# An antibody Fv against a Desulfatitalea IscA/HesB family protein

The binder covers a set of strands on an IscA/HesB family protein from Desulfatitalea, along with the side of a helix and neighbouring loops. This surface mixes hydrophobic side chains, charged residues and exposed backbone.

Target sequence: MLNVTDAAQERIARFFDDNEIKPIRVFMASRCGGSQMALALDSIHPDDATFEFAGIQYVVDKVFLELAQPIEIDFAGEGFKVTTALPSNGGCGGCGSSESCCS

Starting Fv: VH: EVQLVESGGGLVQPGGSLRLSCAASGFTFSSGWMHWVRQAPGKGLEWVASIDLSDGSTSYADSVKGRFTISADTSKNTAYLQMNSLRAEDTAVYYCARSLETGLTVTEDYVMAYWGQGTLVTVSS VL: DIQMTQSPSSLSASVGDRVTITCRASQSIYGPLAWYQQKPGSAPSLLIYSASSLQSGVPSRFSGSRSGTDFTLTISSLQPEDFATYYCQQYYDFDRLTFGQGTKVEIK

Here is the predicted structure of the unmutated complex.
């Protein structure tokens, strides 16, 4: 299950007003010894589940989707927020720790 | 319109320290990401460090962890790279770079859309 | 670390030729890949992000594509100003950005 809020759909549509329409991939990226939900422009591949909102396609690896659903893409303030059933560690803000941070 | 100007490079002995500066203009220096990338003479590009201007989050290449510190002063529109315990293999041109700011994806924070001219650091006895 | 292997290391081509440069990731990285051009004596400049999205101001003769872990930069009709070294960069792993080793394009 993937949902894209109306706010997120409107922001994405505005981006594609000036750019070639491409699928948006939802995936888990590595950050500071943990993980973070992320969006990227990509193409559709055989192992993807596809979703469509307002003429824009969203892709998620089928195996990952089963683990991470429900996924929601929202836009609030100045940024996208992607929520998932899986935990996310987030980044290492200003950290000097040797075991849990990027430096 | 976006301009990045590095300074502070020079000749330094092994074990020495040097602070590089990256003066920025033409964009809002309160958010987005800044990066340092180096290029040894005749070699390819190597990522060094990154900082999120909004919250001060940092990340470092393994080759520089514990020796280099990236920082920023938003009131001066300047990013810094403090380099300590310098080694011969740190000899390179150091570029600062600014993230791509489309507002679409967080991954574009790690795309280096704007680059400075570079500053040369030579570590030699 | 995710290793990015470019091929070829160098090539020579004539003005008007179609040039293809390949970058292979050591693991799946999806679309987070950028291409940079570096002319001699200059800083790099961004050509392509997200594997195939053209940066503003970049000539349309440049294009990028992805097939699995193989990424391709194509110059459809090589121009004299395209004499440069080209680098790919993955940004799937936010903690450890890595570049390919570069591909030098020389004009015959």
């Amino acid at each position: 299950m993937l949902n894209v809020t109306d706010a997120a759909q409107e922001r994405i549509a505005r981006f594609f007003d000036d750019n070639e329409i491409k699928p948006i991939r939802v995936f888990m990226a590595s950050r500071c010894g943990g993980s973070q939900m992320a969006l990227a422009l990509d193409s559709i591949h055989p192992d993807d589940a596809t979703f469509e909102f307002a003429g824009i396609q969203y892709v998620v690896d089928k195996v990952f989707l089963e683990l991470a659903q429900p996924i929601e893409i929202d836009f609030a303030g100045e940024g996208f927020k992607v929520t998932t059933a899986l935990p996310s560690n987030g980044g290492c803000g200003g950290c000097g720790s040797s075991e849990s941070c990027c430096s | 319109e976006v301009q990045l100007v590095e300074s502070g490079g020079g000749l330094v002995q092994p074990g020495g320290s040097l602070r590089l500066s990256c003066a920025a203009s033409g964009f809002t220096f309160s958010s987005g990401w800044m990066h340092w990338v180096r290029q040894a003479p005749g070699k390819g590009l190597e990522w060094v460090a990154s900082i999120d201007l909004s919250d001060g989050s940092t990340s470092y290449a393994d080759s520089v962890k514990g020796r280099f510190t990236i920082s920023a002063d938003t009131s001066k529109n300047t990013a810094y790279l403090q380099m300590n315990s310098l080694r011969a293999e740190d000899t390179a041109v150091y570029y600062c770079a600014r993230s791509l700011e489309t507002g679409l994806t967080v991954t574009e924070d790690y795309v280096m859309a704007y680059w400075g001219q570079g500053t040369l650091v030579t570590v030699s006895s | 670390d995710i290793q990015m292997t470019q091929s070829p290391s160098s090539l020579s081509a004539s003005v008007g030729d179609r040039v293809t440069i390949t970058c292979r990731a050591s693991q799946s990285i999806y679309g987070p890949l950028a291409w940079y051009q570096q002319k001699p004596g200059s800083a790099p400049s961004l050509l392509i992000y997200s594997a195939s999205s053209l940066q503003s101001g970049v000539p349309s003769r440049f294009s990028g594509s992805r097939s699995g872990t193989d990424f391709t930069l194509t110059i459809s009709s090589l121009q004299p100003e395209d004499f440069a070294t080209y680098y790919c960069q993955q940004y799937y792993d936010f903690d450890r950005l890595t570049f390919g080793q570069g591909t030098k394009v020389e004009i015959k």

All structures and effects described here come from computation, not from experiment. Binder residues are labelled heavy or light, and all others belong to the target. Numbering runs sequentially along each chain. The starting Fv is the first lead.

## Light-chain loops along the strands

Trial 1 makes the change light S52R in CDR-L2, where the serine hydrogen-bonds to target K22. Predicted affinity decreases relative to the current lead. The variant cannot be placed reliably on the target, but repulsion between arginine and the lysine is a plausible cause.

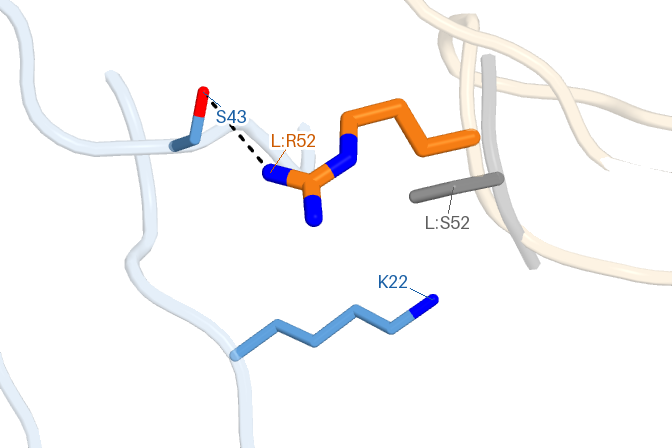
Light S52R near target K22 and S43, with the old side chain in gray, the new one in orange and target residues in blue. In every panel, a dashed line is a polar contact in that particular model; the description keeps to bonds found in a majority of the models.

Trial 2 tests light D95I in CDR-L3. The aspartate rests against target R31 and C32 and hydrogen-bonds to the backbone of C32 and G33. For this variant, computed affinity declines. Isoleucine keeps only the R31 contact, and its branched, hydrophobic side chain probably sits poorly beside exposed polar backbone.

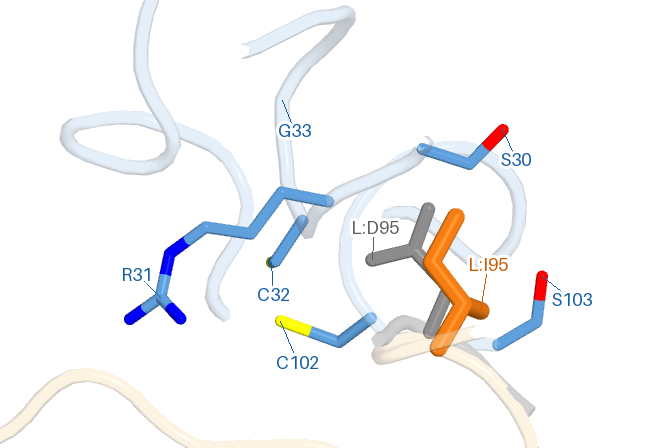
Light D95I with target S30 to G33.

Trial 3 combines light Y30W and light G31P in CDR-L1. The tyrosine lies against target R25 and F27, and the glycine backbone hydrogen-bonds to D42. Compared with the current lead, the pair produces much looser predicted binding. No dependable complex emerges. Proline restricts the backbone and lacks an amide hydrogen, while tryptophan needs more room, so either could be responsible.

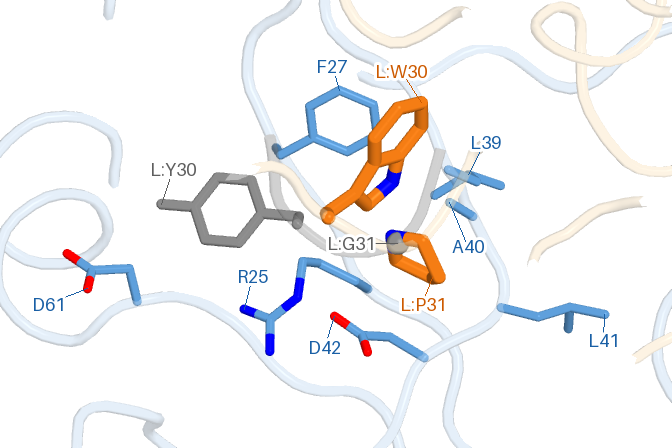
Light Y30W and light G31P near target R25, F27 and D42.

Trial 4 introduces light Y92P, replacing a tyrosine that contacts target F27 and hydrogen-bonds to the M28 backbone. This binder is predicted to underperform the current lead by a wide margin. Its placement is uncertain, but losing the aromatic ring and constraining CDR-L3 are both likely costs.

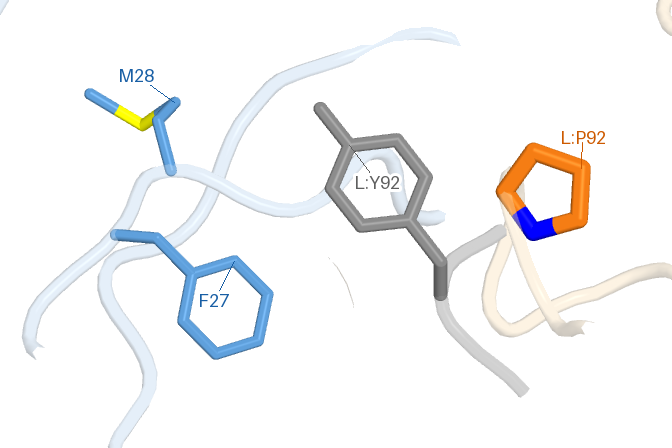
Light Y92P beside target F27 and M28.

Trial 5 tests light F94Y. The phenylalanine touches target A29 and R31 and shares a backbone hydrogen bond with S30. The change has essentially no effect on modelled binding and is not kept. Tyrosine retains the A29 and R31 contacts but lacks the S30 bond. Heavy L104 also leaves L41, and heavy Y110 loses its bond to R31. The contacts do not explain why these losses are tolerated.

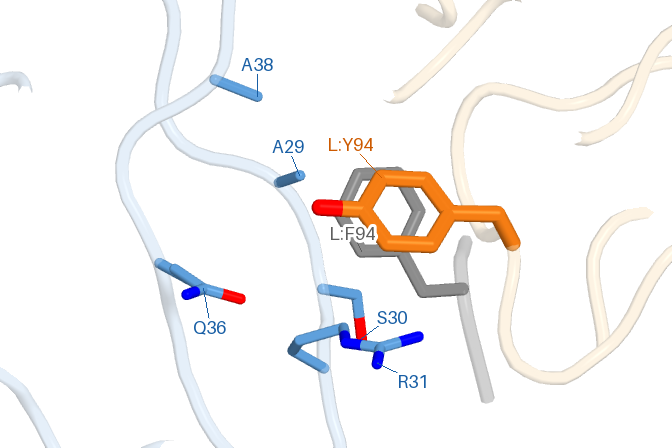
Light F94Y with target A29, S30 and R31.

## CDR-H2 and the light-chain rim

Trial 6 pairs heavy S57T with light G31L. The serine only grazes target R31, while the glycine backbone bonds to D42. Predicted affinity falls far below that of the current lead. There is no trustworthy structure to inspect. Leucine may crowd CDR-L1 against the target, although the heavy change cannot be ruled out.

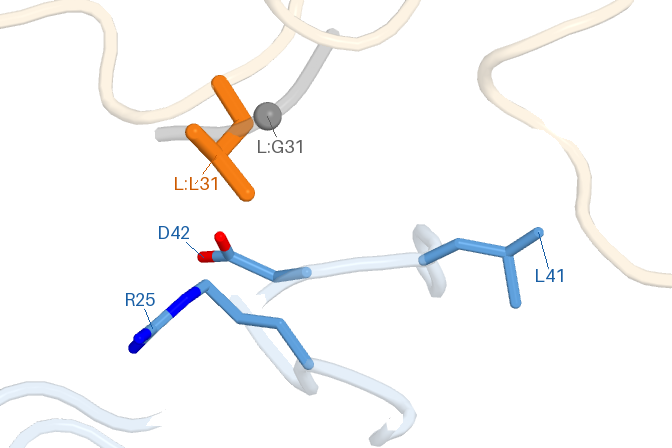
Light G31L near target R25, L41 and D42.

Trial 7 makes light S52K, again replacing the serine that bonds to target K22. Expected affinity declines sharply. The binding geometry is unresolved, but both lysine and arginine do poorly here, which suggests that a long, positive side chain is unwelcome beside K22.

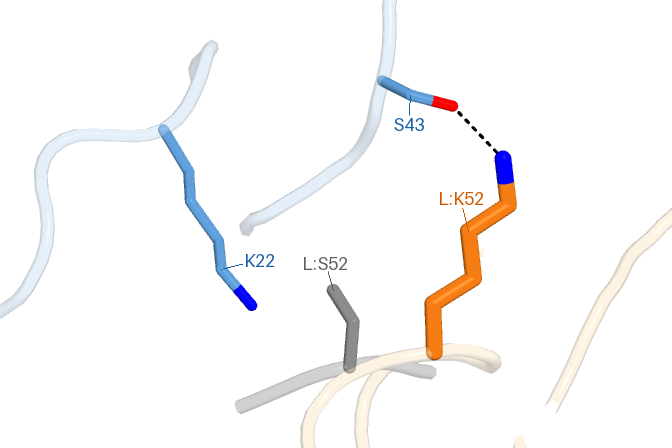
Light S52K beside target K22 and S43.

Trial 8 combines heavy T58I and light S53D. The threonine brushes target C102 and S103, and the serine hydrogen-bonds to K22. The pair produces predicted binding about equivalent to that of the current lead, and is not kept. Isoleucine meets S100 and aspartate forms a salt bridge with K22, while heavy T107 gains contact with A40 and light F94 with A38. The cost of stripping water from the charges may offset these gains.

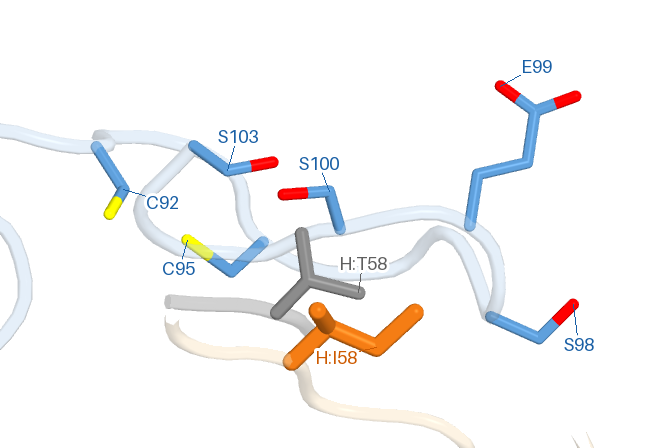
Heavy T58I with target S98, E99, S100 and S103.

Trial 9 tests light D95S, removing the aspartate that engages target R31, C32 and G33. This binder roughly matches the current lead in modelled binding, so the aspartate stays. Serine merely skims S30. The aspartate's hydrogen bonds thus appear dispensable, and the earlier isoleucine penalty more likely reflects shape or hydrophobicity.

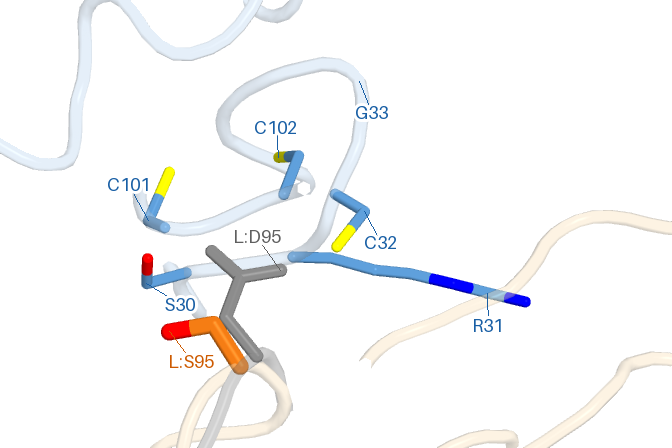
Light D95S with target S30 to G33.

## The contacts around target S30, R31 and D42

Trial 10 joins light G31A with light F94G. The glycine bonds to target D42 through its backbone, and the phenylalanine touches A29 and R31 while its backbone bonds to S30. The predicted effect on binding is favorable, and the variant becomes the current lead.

Light A31 now rests against D42, and light G94 keeps the S30 bond. The binder shifts, gaining hydrogen bonds from heavy D55 to S100, heavy S57 to the C102 backbone, and the heavy V106 backbone to R31. Heavy L104 leaves I12, and heavy T107 gives up its F27 packing and L39 bond. Removing the ring may let the Fv settle differently, but neither change is tested alone.

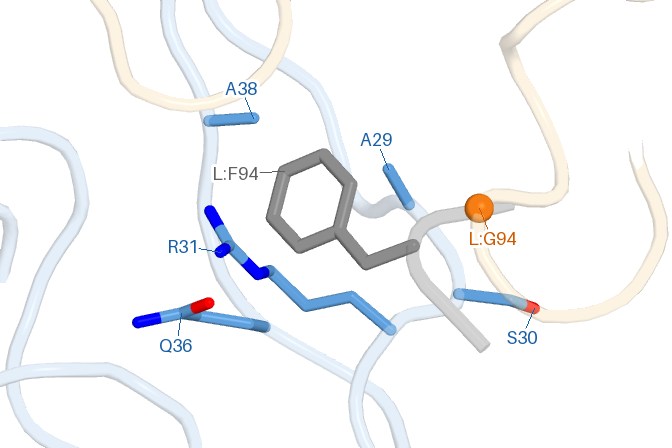
Light F94G with target A29, S30 and R31.

Trial 11 makes light Y92W. In the current lead, the tyrosine contacts target F27 and A29 and bonds to the M28 backbone. Computed affinity increases, and the change is carried forward. Tryptophan preserves these interactions and adds both packing and a backbone-to-backbone hydrogen bond at S30, although heavy S57 loses its C102 bond. The larger ring probably seats the loop more fully along the strand.

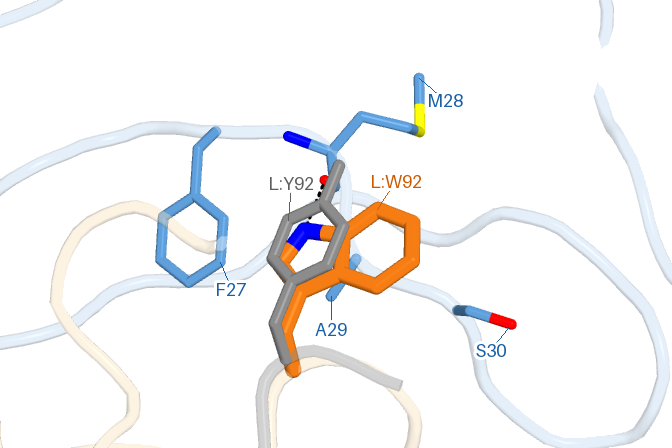
Light Y92W along target F27 to S30.

Trial 12 tests light G94Q, at the glycine whose backbone pairs with target S30. Predicted affinity declines steeply. Glutamine keeps that bond and reaches R31, but the binder moves. Heavy D55 loses its hold on S100 and S103 and heavy V106 its packing against R31, while heavy T107 regains the L39 bond. In this lead, a long side chain here may compete with the heavy chain for space around R31.

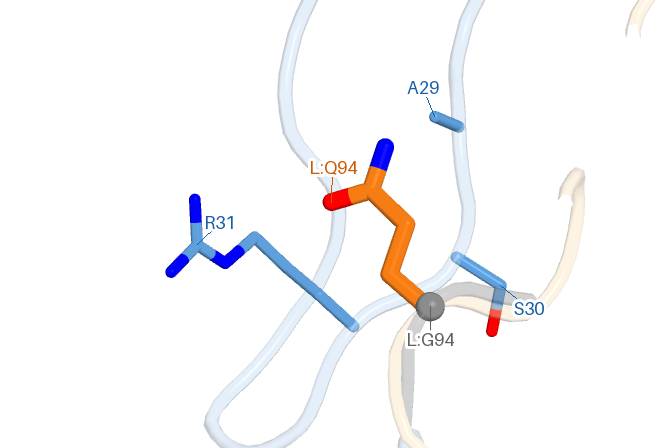
Light G94Q with target A29, S30 and R31.

Trial 13 combines heavy Y110F with light A31G. The tyrosine touches and hydrogen-bonds to target R31, and the alanine sits against D42. Compared with the current lead, the pair produces far looser modelled binding. Phenylalanine still touches R31 but cannot make the bond, and glycine hardly reaches L41 or D42. Light P32 gains contact with A40, but heavy D55 loses S100 and S103, and light S50 loses its L41 backbone bond. The missing hydroxyl, the missing methyl or both could account for the drop.

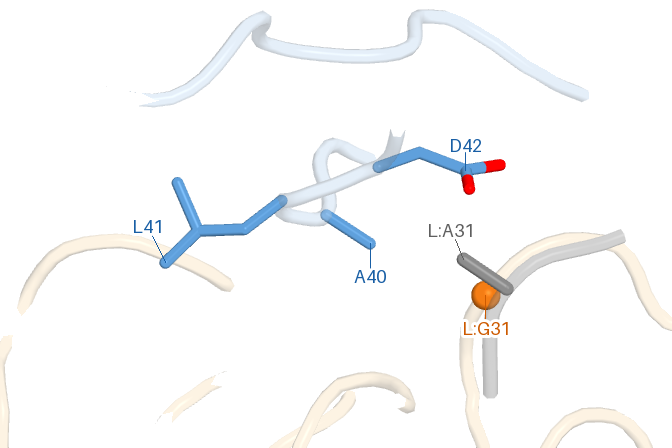
Light A31G beside target A40, L41 and D42.

## CDR-L2 and CDR-H3

Trial 14 introduces light S50D and light S53A. The first serine contacts target L41 and bonds to its backbone, while the second now only brushes K22 and L41. This binder is predicted to outperform the current lead and replaces it. Aspartate keeps the L41 interactions and adds contact with A40, while alanine remains peripheral. A carboxylate may accept the backbone hydrogen bond more strongly, though the two contributions cannot be separated.

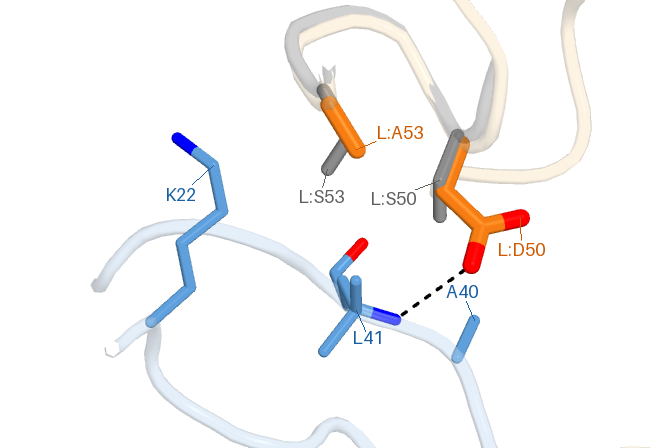
Light S50D and light S53A with target K22, A40 and L41.

Trial 15 pairs heavy G103P with light S52N. The glycine backbone hydrogen-bonds to target S97, and the serine lies at the edge of K22. The computed effect on binding is unfavorable. Light N52 gains packing and a backbone bond with K22, but proline lacks the S97 bond, and neighbouring heavy T102 loses its bond to R11. Distortion of CDR-H3 may outweigh the gain at K22.

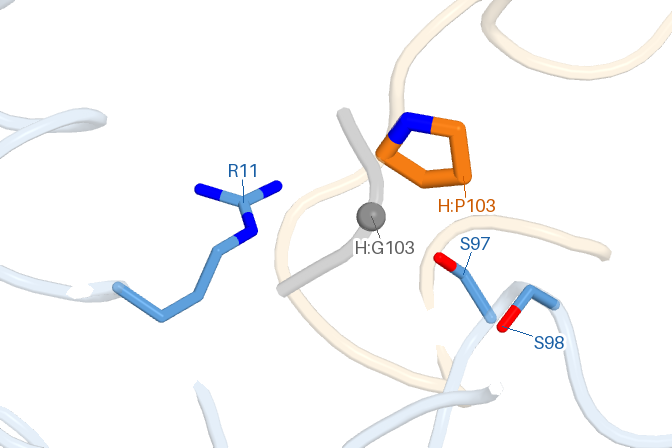
Heavy G103P near target R11, S97 and S98.

Trial 16 tests heavy T107E with light A53R. The threonine lightly touches target F27, A29, A38 and L39, and the alanine grazes K22 and L41. Predicted affinity decreases greatly relative to the current lead. Glutamate meets A38, arginine lies against K22 and L41, and light W92 gains packing with M28. However, heavy T102 loses R11 and F15, and heavy V106 loses its R31 bond. An acid on a hydrophobic patch and an arginine beside a lysine are both plausible penalties.

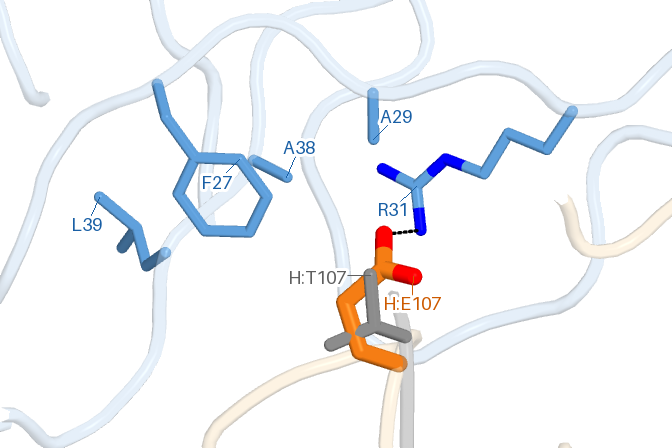
Heavy T107E among target F27, A29, R31, A38 and L39.

## The whole interface

The best design is the lead from trial 14, with light G31A, S50D, S53A, Y92W and F94G and an unchanged heavy chain. It is predicted to bind far better than the starting Fv, and its interface is modelled with confidence.

Final Fv: VH: EVQLVESGGGLVQPGGSLRLSCAASGFTFSSGWMHWVRQAPGKGLEWVASIDLSDGSTSYADSVKGRFTISADTSKNTAYLQMNSLRAEDTAVYYCARSLETGLTVTEDYVMAYWGQGTLVTVSS VL: DIQMTQSPSSLSASVGDRVTITCRASQSIYAPLAWYQQKPGSAPSLLIYDASALQSGVPSRFSGSRSGTDFTLTISSLQPEDFATYYCQQYWDGDRLTFGQGTKVEIK

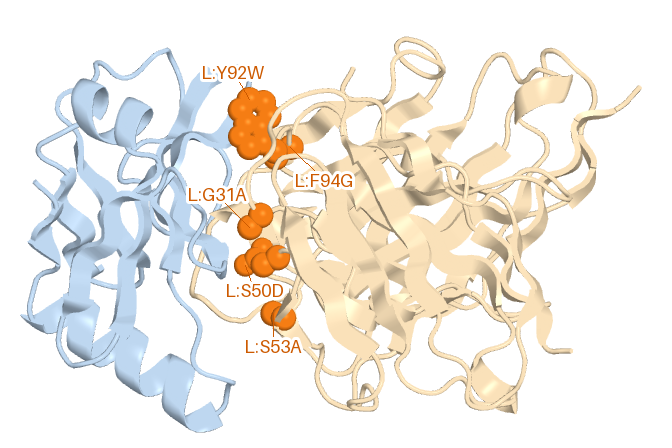
The final complex, with the target in pale blue, the binder in pale orange and side chains that differ from the start as orange spheres.

The predictions favor a binder that combines hydrogen bonds to the target's backbone with cover for its hydrophobic side chains. Light 92 suits a large aromatic, preferably tryptophan, along F27 to S30. Alanine at light 31 with glycine at light 94 is favored as a pair, as is aspartate at light 50 with alanine at light 53. Light 95 accepts small polar residues.

Other positions carry the modelled interface but are not tested individually. Heavy L104 covers F15, L41 and F80, light Y30 lies against F27, and light R66 pairs with D42. Heavy V106, D109 and Y110 surround R31 with packing, a negative charge and hydrogen bonds.

The predictions argue against long positive side chains at light 52, proline at light 92, glutamine at light 94 and isoleucine at light 95. Less certainly, because the evidence comes from paired changes, they also discourage leucine or proline at light 31, arginine at light 53, proline at heavy 103, glutamate at heavy 107 and loss of the heavy Y110 hydroxyl.